How does a small protein grip a surface where oily side chains lie beside charged ones? This site, on a Lin0512 family protein from Thermococci, mixes leucines, prolines and a phenylalanine with acidic and basic residues. A binder must cover the nonpolar patches without stranding polar groups away from water or a partner.

The target sequence: MKVSEWRRYVIEIGMGIDQHGQDPTKAAIKAIKDAITRVCTVGLLELFELDLERDIKAEILIGVPYSQRVNIEKVKEVIPLPCEKVVKIVEGGLKGPGIALKEFGDKTNEILVAIAFITLYVRR

The starting design, a 68-residue minibinder: SARDRRISSAVKYVQNLLKQGFADQALDVFRAAKAKYPAILDPQFRKQFQDFAAEHPEHRDFIDGLLQ

Here is the predicted structure of the unmutated complex.
Amino acid sequence: MKVSEWRRYVIEIGMGIDQHGQDPTKAAIKAIKDAITRVCTVGLLELFELDLERDIKAEILIGVPYSQRVNIEKVKEVIPLPCEKVVKIVEGGLKGPGIALKEFGDKTNEILVAIAFITLYVRR
Amino acid sequence: SARDRRISSAVKYVQNLLKQGFADQALDVFRAAKAKYPAILDPQFRKQFQDFAAEHPEHRDFIDGLLQ
């Protein structure tokens, strides 16, 4: 039995693409926003019996190419729940085949694909 | 009070959703919170929303719509 009061409530997955410019922060942000659109916040009526600041925490796992370039603070800023957030960025995702267009800011022909997991924990 | 803290945290969630461009979700969350806690329309929480609208004028019409 877990000693912690925290229990896993929901896991959501998102995908984000940075088609041009090879910007892993943009890909990661799009992945998080995609995951957020899948979180059914209306279906979380039991959450309003909770203090969303103190009784929720979010663990965010992001896999993306060039992960060390990601601006973690910008990633945290786009998560709207007013709770504690722990963000972990790892090397992952995919580099897809694209076409380099200089006017779009491309350095390579790579399309960056990021994957995000948002895990919400609750306590009572 | 614990109820007031829960309502205030829901207001913050609505405001954050709106700031991040999730207007449809912000509306859904507000409606669910109001169904659970009609007191979200009490003066203290109306002020919390109105202070946000003053700081973020681009969202004033949305906030005014919530508080009708």

Every structure and every effect on binding described here comes from computational prediction, not measurement. At the outset, the binder's first helix runs along target Glu49 to Glu53 and Pro80 to Pro82, while its second helix covers target Phe48. Each step puts mutations into the parent, the leading binder at that moment, and is compared with it.

## Step 1: Ser9, Lys12, Leu17 and Asp28

What do Ser9Asn, Lys12Glu, Leu17Phe and Asp28His do together? They are expected to hurt binding badly. In the parent, Ser9 hydrogen-bonds to the backbone of target Leu52, Lys12 forms a salt bridge with target Glu53, and Leu17 rests on target Pro80. The variant cannot be placed reliably. Glu12 would turn an attraction into a repulsion, but it cannot be singled out.

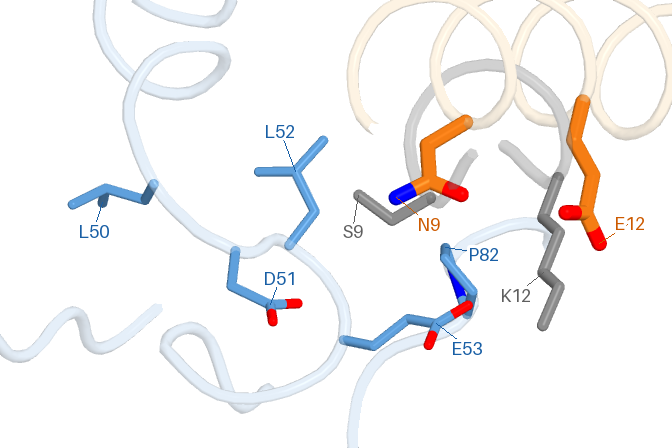
Ser9Asn and Lys12Glu near target Asp51, Leu52 and Glu53, with old side chains gray, new ones orange and target residues blue. Only one of the repeated predictions is pictured each time, with dashes for its possible hydrogen bonds; some don't hold up in repeat predictions, and the text doesn't count them.

## Step 2: Asn16, Gln25, Asp28 and Ala32

How does the binder take Asn16His, Gln25Tyr, Asp28Asn and Ala32Lys? The expected harm is large, and the docking becomes uncertain. Binder Asn16 had hydrogen-bonded to the backbone of target Pro80, and Ala32 had sat against target Phe48. Larger side chains may crowd either spot, though the blame cannot be divided.

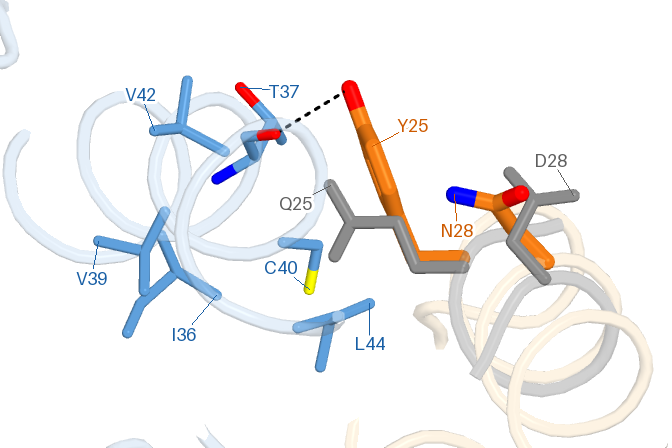
Gln25Tyr and Asp28Asn with target Thr37, Val39 and Val42.

## Step 3: Phe22

What follows from Phe22Ile, in the binder's loop? It is expected to make little difference. The ring lay against target Lys33, Ile36 and Thr37, and the shorter isoleucine keeps no lasting hold there. Binder Gln25 gains a hydrogen bond to target Thr37, which may compensate. The parent stays.

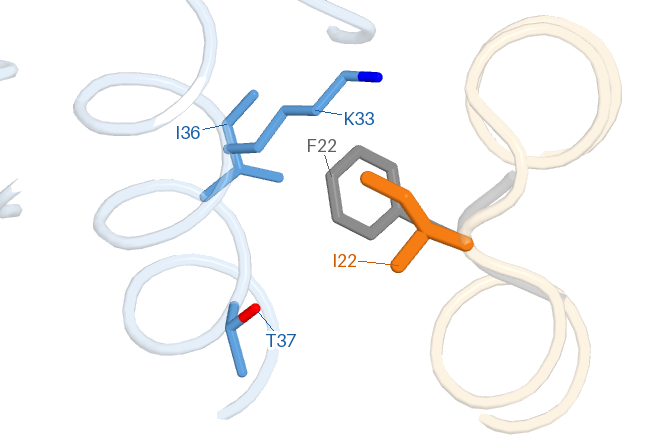
Phe22Ile beside target Lys33, Ile36 and Thr37.

## Step 4: Arg6

Does Arg6Lys matter? Binding is expected to stay about the same, so arginine is kept. Lysine lies along target Glu49, Leu50 and Asp51 as arginine did, adding a hydrogen bond to the Glu49 backbone. Either long, positive side chain seems to suit this acidic stretch.

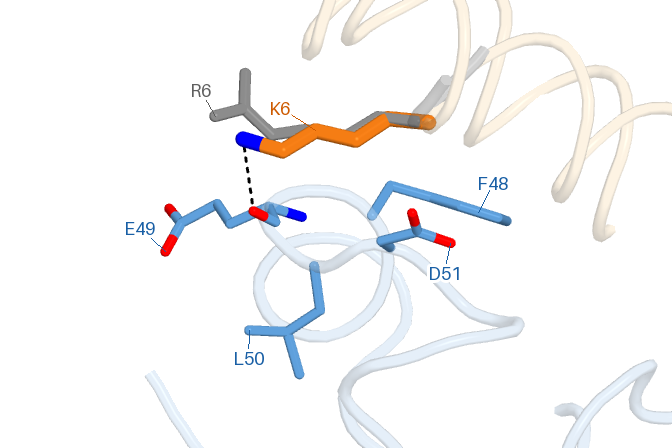
Arg6Lys beside target Glu49, Leu50 and Asp51.

## Step 5: Arg5, Arg6, Phe22 and Val29

What about Arg5Ile, Arg6Ala, Phe22Ala and Val29Ala? This set is expected to hurt severely, and it yields no trustworthy complex. It removes binder Arg5's salt bridge with target Asp51 and trims side chains that met target Glu49, Ile36 and Phe48. Losing charge and surface together is a plausible cause.

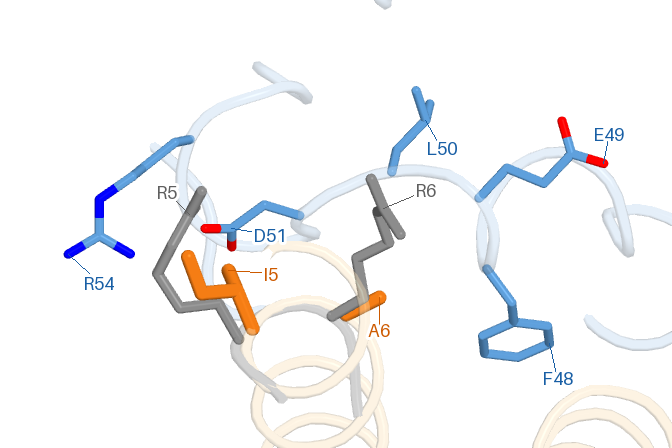
Arg6Ala and Arg5Ile near target Glu49, Asp51 and Arg54, with the variant overlaid on the earlier design's pose.

## Step 6: Tyr13, Asn16, Gln20 and Phe22

Where do Tyr13Arg, Asn16Glu, Gln20Leu and Phe22Val lead? To a steep expected loss of binding, with no dependable placement. Binder Tyr13 had nestled among target Leu52, Pro80, Leu81 and Pro82, an oily setting for arginine. Neither glutamate nor leucine has a side chain suited to donating the hydrogen bonds that binder Asn16 and Gln20 made to the backbone at target Pro80 and Glu77. Any of these could contribute.

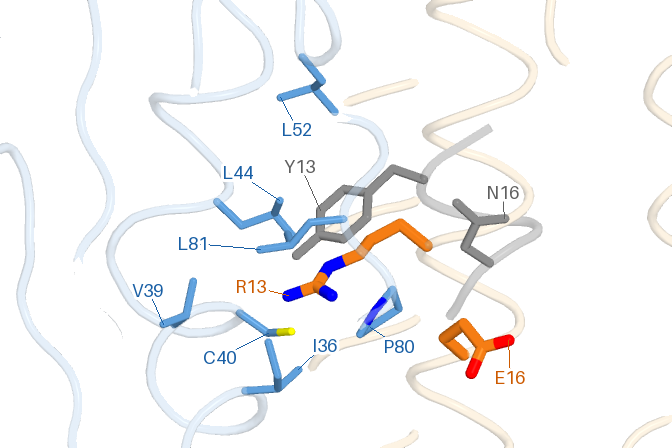
Tyr13Arg and Asn16Glu with target Leu52, Pro80 and Leu81.

## Step 7: Tyr13 and Ala32

How do Tyr13Asn and Ala32Val fare? The pair is expected to hurt a great deal, leaving the binder's position unresolved. Asparagine is probably too small and polar to replace a ring among the target's leucines and prolines. Valine also adds bulk where binder Ala32 met target Phe48, so the cause is not isolated.

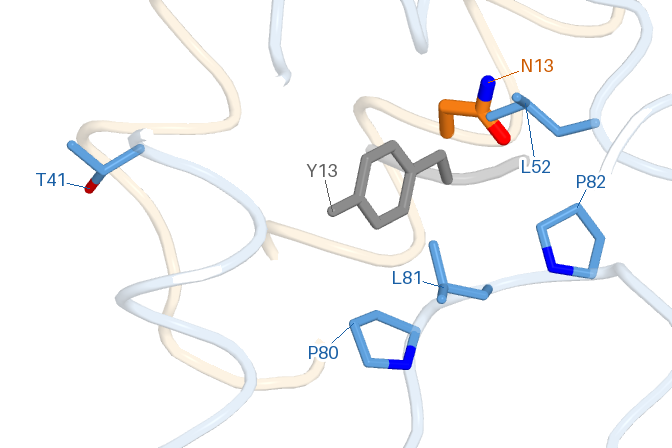
Tyr13Asn with target Leu52, Pro80, Leu81 and Pro82.

## Step 8: Asn16, Phe22, Gln25 and Asp28

What comes of Asn16Thr, Phe22His, Gln25Arg and Asp28Phe? Binding is expected to suffer heavily. Binder Arg25 now lies against target Thr37 and Cys40, and Phe28 reaches target Leu44. However, binder Thr16 touches target Pro80 without the backbone hydrogen bond, and His22 lets go of the target. The added surface apparently does not repay the losses.

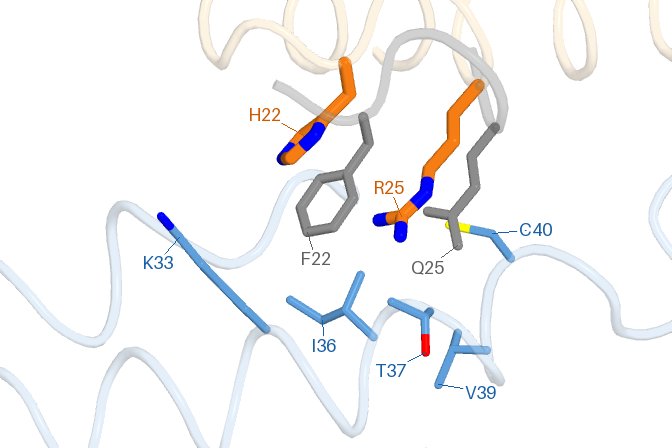
Gln25Arg and Phe22His near target Ile36, Thr37 and Cys40.

## Step 9: Asn16 and Asp28

And Asn16His with Asp28Phe? Together they are expected to hurt markedly, and no credible arrangement emerges. Binder Asp28 had no regular partner on the target, whereas Asn16 was bonded to the Pro80 backbone. That makes position 16 the likelier cause, without proving it.

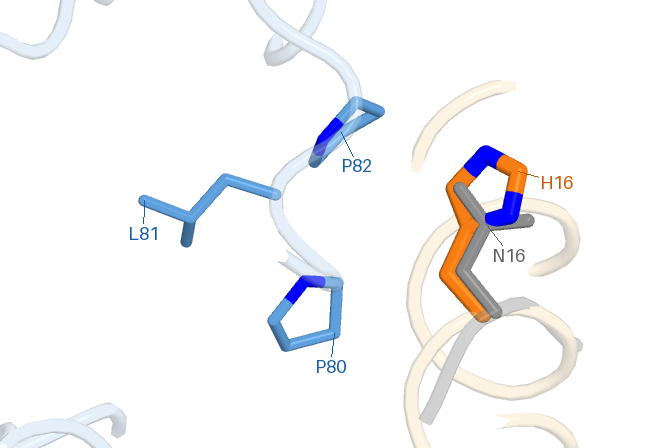
Asn16His beside target Pro80, Leu81 and Pro82.

## Step 10: Asp28

What does Asp28Lys do by itself? It is expected to help, and the variant becomes the parent. The lysine only grazes target Val42, but contacts shift elsewhere. Binder Arg6 gains a salt bridge with target Glu49, and Gln25 bonds to the backbone of target Val39. Binder Arg5 loses its bridge to target Asp51, while Ala10 and Val29 leave target Phe48. The benefit may come from this resettling, or from added positive charge near an acid-rich site.

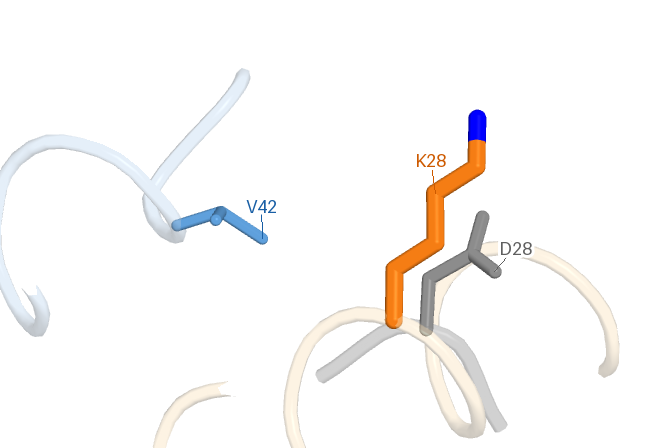
Asp28Lys beside target Val42.

## Step 11: Asn16

What happens with Asn16His alone? The mutation is expected to hurt sharply. Histidine keeps the hydrogen bond to the backbone of target Pro80 and even reaches Pro82, so the contacts do not explain the drop. Still, this step isolates the mutation, and the preference for asparagine may reflect its size and bonding geometry.

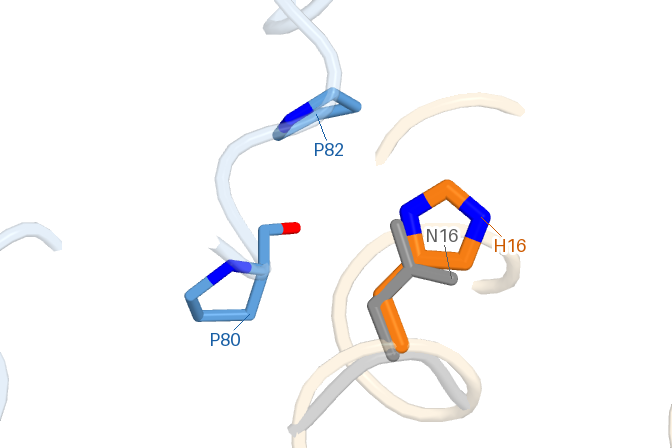
Asn16His beside target Pro80 and Pro82.

## Step 12: Arg5, Arg6, Gln25 and Ala32

What is the effect of Arg5Met, Arg6Ile, Gln25Asn and Ala32Asp? They are expected to do serious harm. Binder Met5 removes a positive charge from beside target Arg54, but Ile6 forfeits the salt bridge with target Glu49. Binder Asn25 bonds to the backbone of target Thr37 instead of Val39, and Asp32 sets a charge against oily target Val42 while losing Leu45. The overall shift toward negative charge probably suits this site poorly.

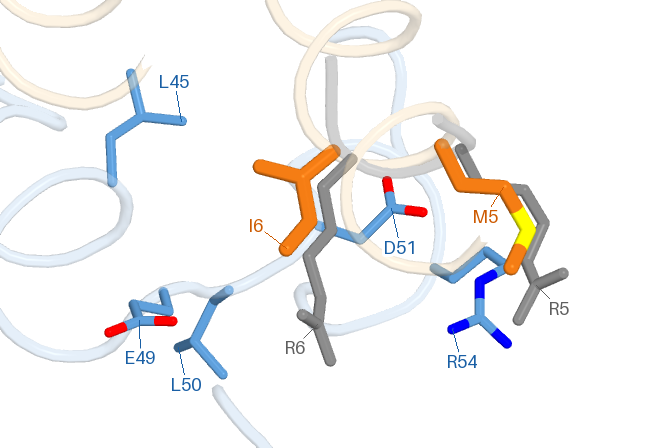
Arg6Ile and Arg5Met near target Glu49, Asp51 and Arg54.

## Step 13: Leu17 and His56

How do Leu17Ala and His56Tyr play out? The two are expected to help, and both pass into the new parent. Alanine still touches target Pro80, and position 56 stays off the interface. Binder Val29 gains target Thr41 and Leu45, although Tyr13 loses target Pro82 and Phe22 loses target Thr37. The contacts offer no clear explanation, and neither mutation can claim the credit.

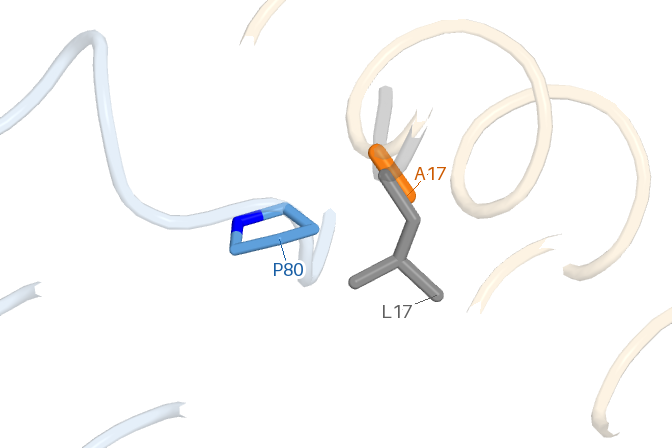
Leu17Ala beside target Pro80.

## Step 14: Ala10, Val11, Ala17 and Lys28

What results from Ala10His, Val11Ile, Ala17Leu and Lys28Asp? This combination is expected to help and is carried forward as the parent. Binder Ala10 only brushed target Leu52, whereas histidine settles against both Leu45 and Leu52, plausibly filling spare room. Binder Ile11 stays clear of the target, Leu17 rests on target Pro80, and Tyr13 regains target Pro82. Positions 17 and 28 are back to their starting residues, so neither Ala17 nor Lys28 is essential. His10 makes the clearest new contact, but its share is not isolated.

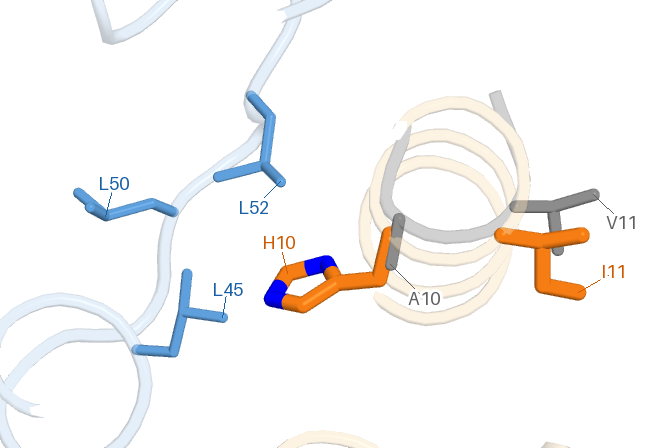
Ala10His and Val11Ile near target Leu45, Leu50 and Leu52.

## Step 15: Leu17

How does Leu17Phe compare with the parent? It is expected to hurt considerably. The ring extends beyond target Pro80 to Leu81, and neighboring binder Tyr13 trades its hydrogen bond with target Thr41 for one with the Leu52 backbone. Binder Lys12 also leaves target Pro82. Since alanine and leucine are both tolerated, phenylalanine probably takes up too much room.

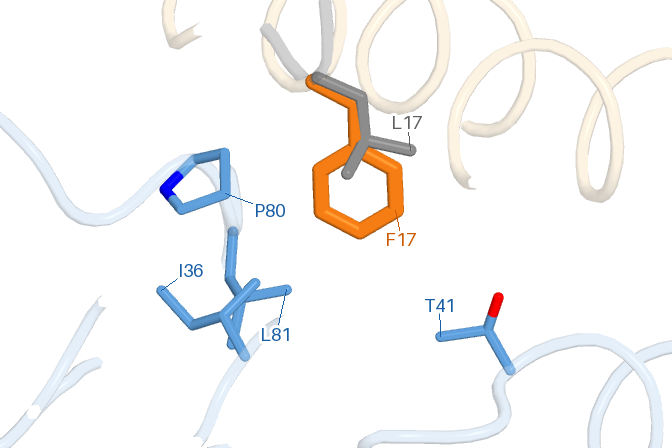
Leu17Phe with target Thr41, Pro80 and Leu81.

## Step 16: His10

What does His10Leu bring? Binding is expected to be hurt, though less drastically than in the previous step. Leucine keeps target Leu52 but exchanges Leu45 for Phe48, which binder Val29, Ala32 and Ala33 now also touch. Meanwhile, binder Tyr13 loses target Thr41, hydrogen bond included. Histidine's flat ring may support a better seating than the oilier leucine does.

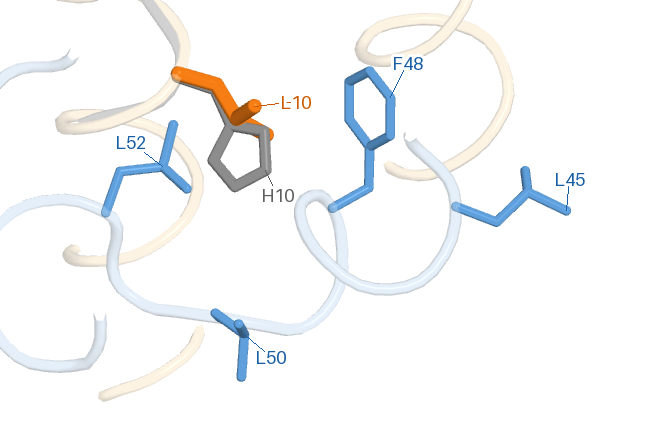
His10Leu with target Leu45, Phe48 and Leu52.

## Step 17: Tyr13 and Val29

How does the binder respond to Tyr13Asp and Val29Ile? The expected damage is large, with no convincing bound position. Binder Tyr13 had bonded to target Thr41 and spanned Leu52, Pro80, Leu81 and Pro82, where aspartate would offer little surface and a costly charge. That looks more disruptive than enlarging binder Val29 against target Leu45, though the two are not separated.

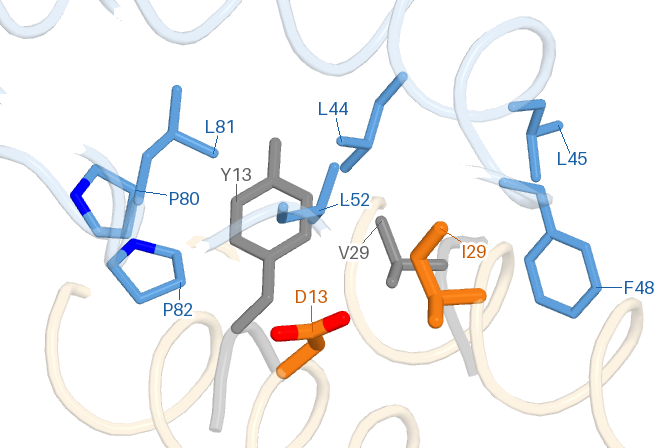
Tyr13Asp and Val29Ile near target Leu45, Leu52 and Pro80.

## What the target wants

The best design overall is the one from step 14: SARDRRISSHIKYVQNLLKQGFADQALDVFRAAKAKYPAILDPQFRKQFQDFAAEYPEHRDFIDGLLQ

It differs from the start by Ala10His, Val11Ile and His56Tyr. It is expected to bind much better, and its interface is predicted with confidence.

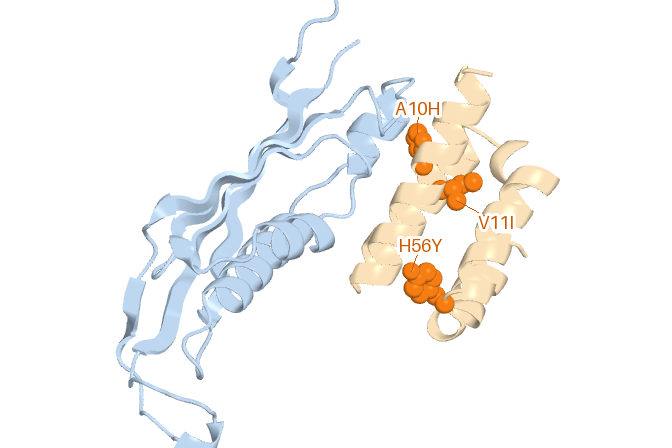
The whole final complex, with the target pale blue, the binder pale orange and side chains that differ from the start as orange spheres.

The predictions favor an interface built around the binder's first helix. Tyr13 supplies a ring for the target's Leu52 and Pro80 to Pro82 patch, and a hydroxyl for target Thr41. Every variant replacing it does badly, though each carries other mutations. Histidine is preferred to leucine at binder position 10, against target Leu45 and Leu52. Beside target Pro80, the favored residues are asparagine at 16 and a nonpolar side chain such as alanine or leucine at 17.

Around this core, the favored design uses polar side chains. Binder Ser9 and Gln20 bond to the backbone of target Leu52 and Glu77, while Lys12 and Lys36 pair with target Glu53 and Glu49. Arginine or lysine suits binder position 6. Positions 22 and 28 appear more forgiving, and binder Val29 covers target Leu45.

The predictions most clearly disfavor histidine at binder position 16 and phenylalanine at 17. With less certainty, they warn against small polar or charged residues at 13 and against stripping positive charge from the first helix. Extra contact alone is a poor guide, since several variants touch new target residues and are still expected to bind less well.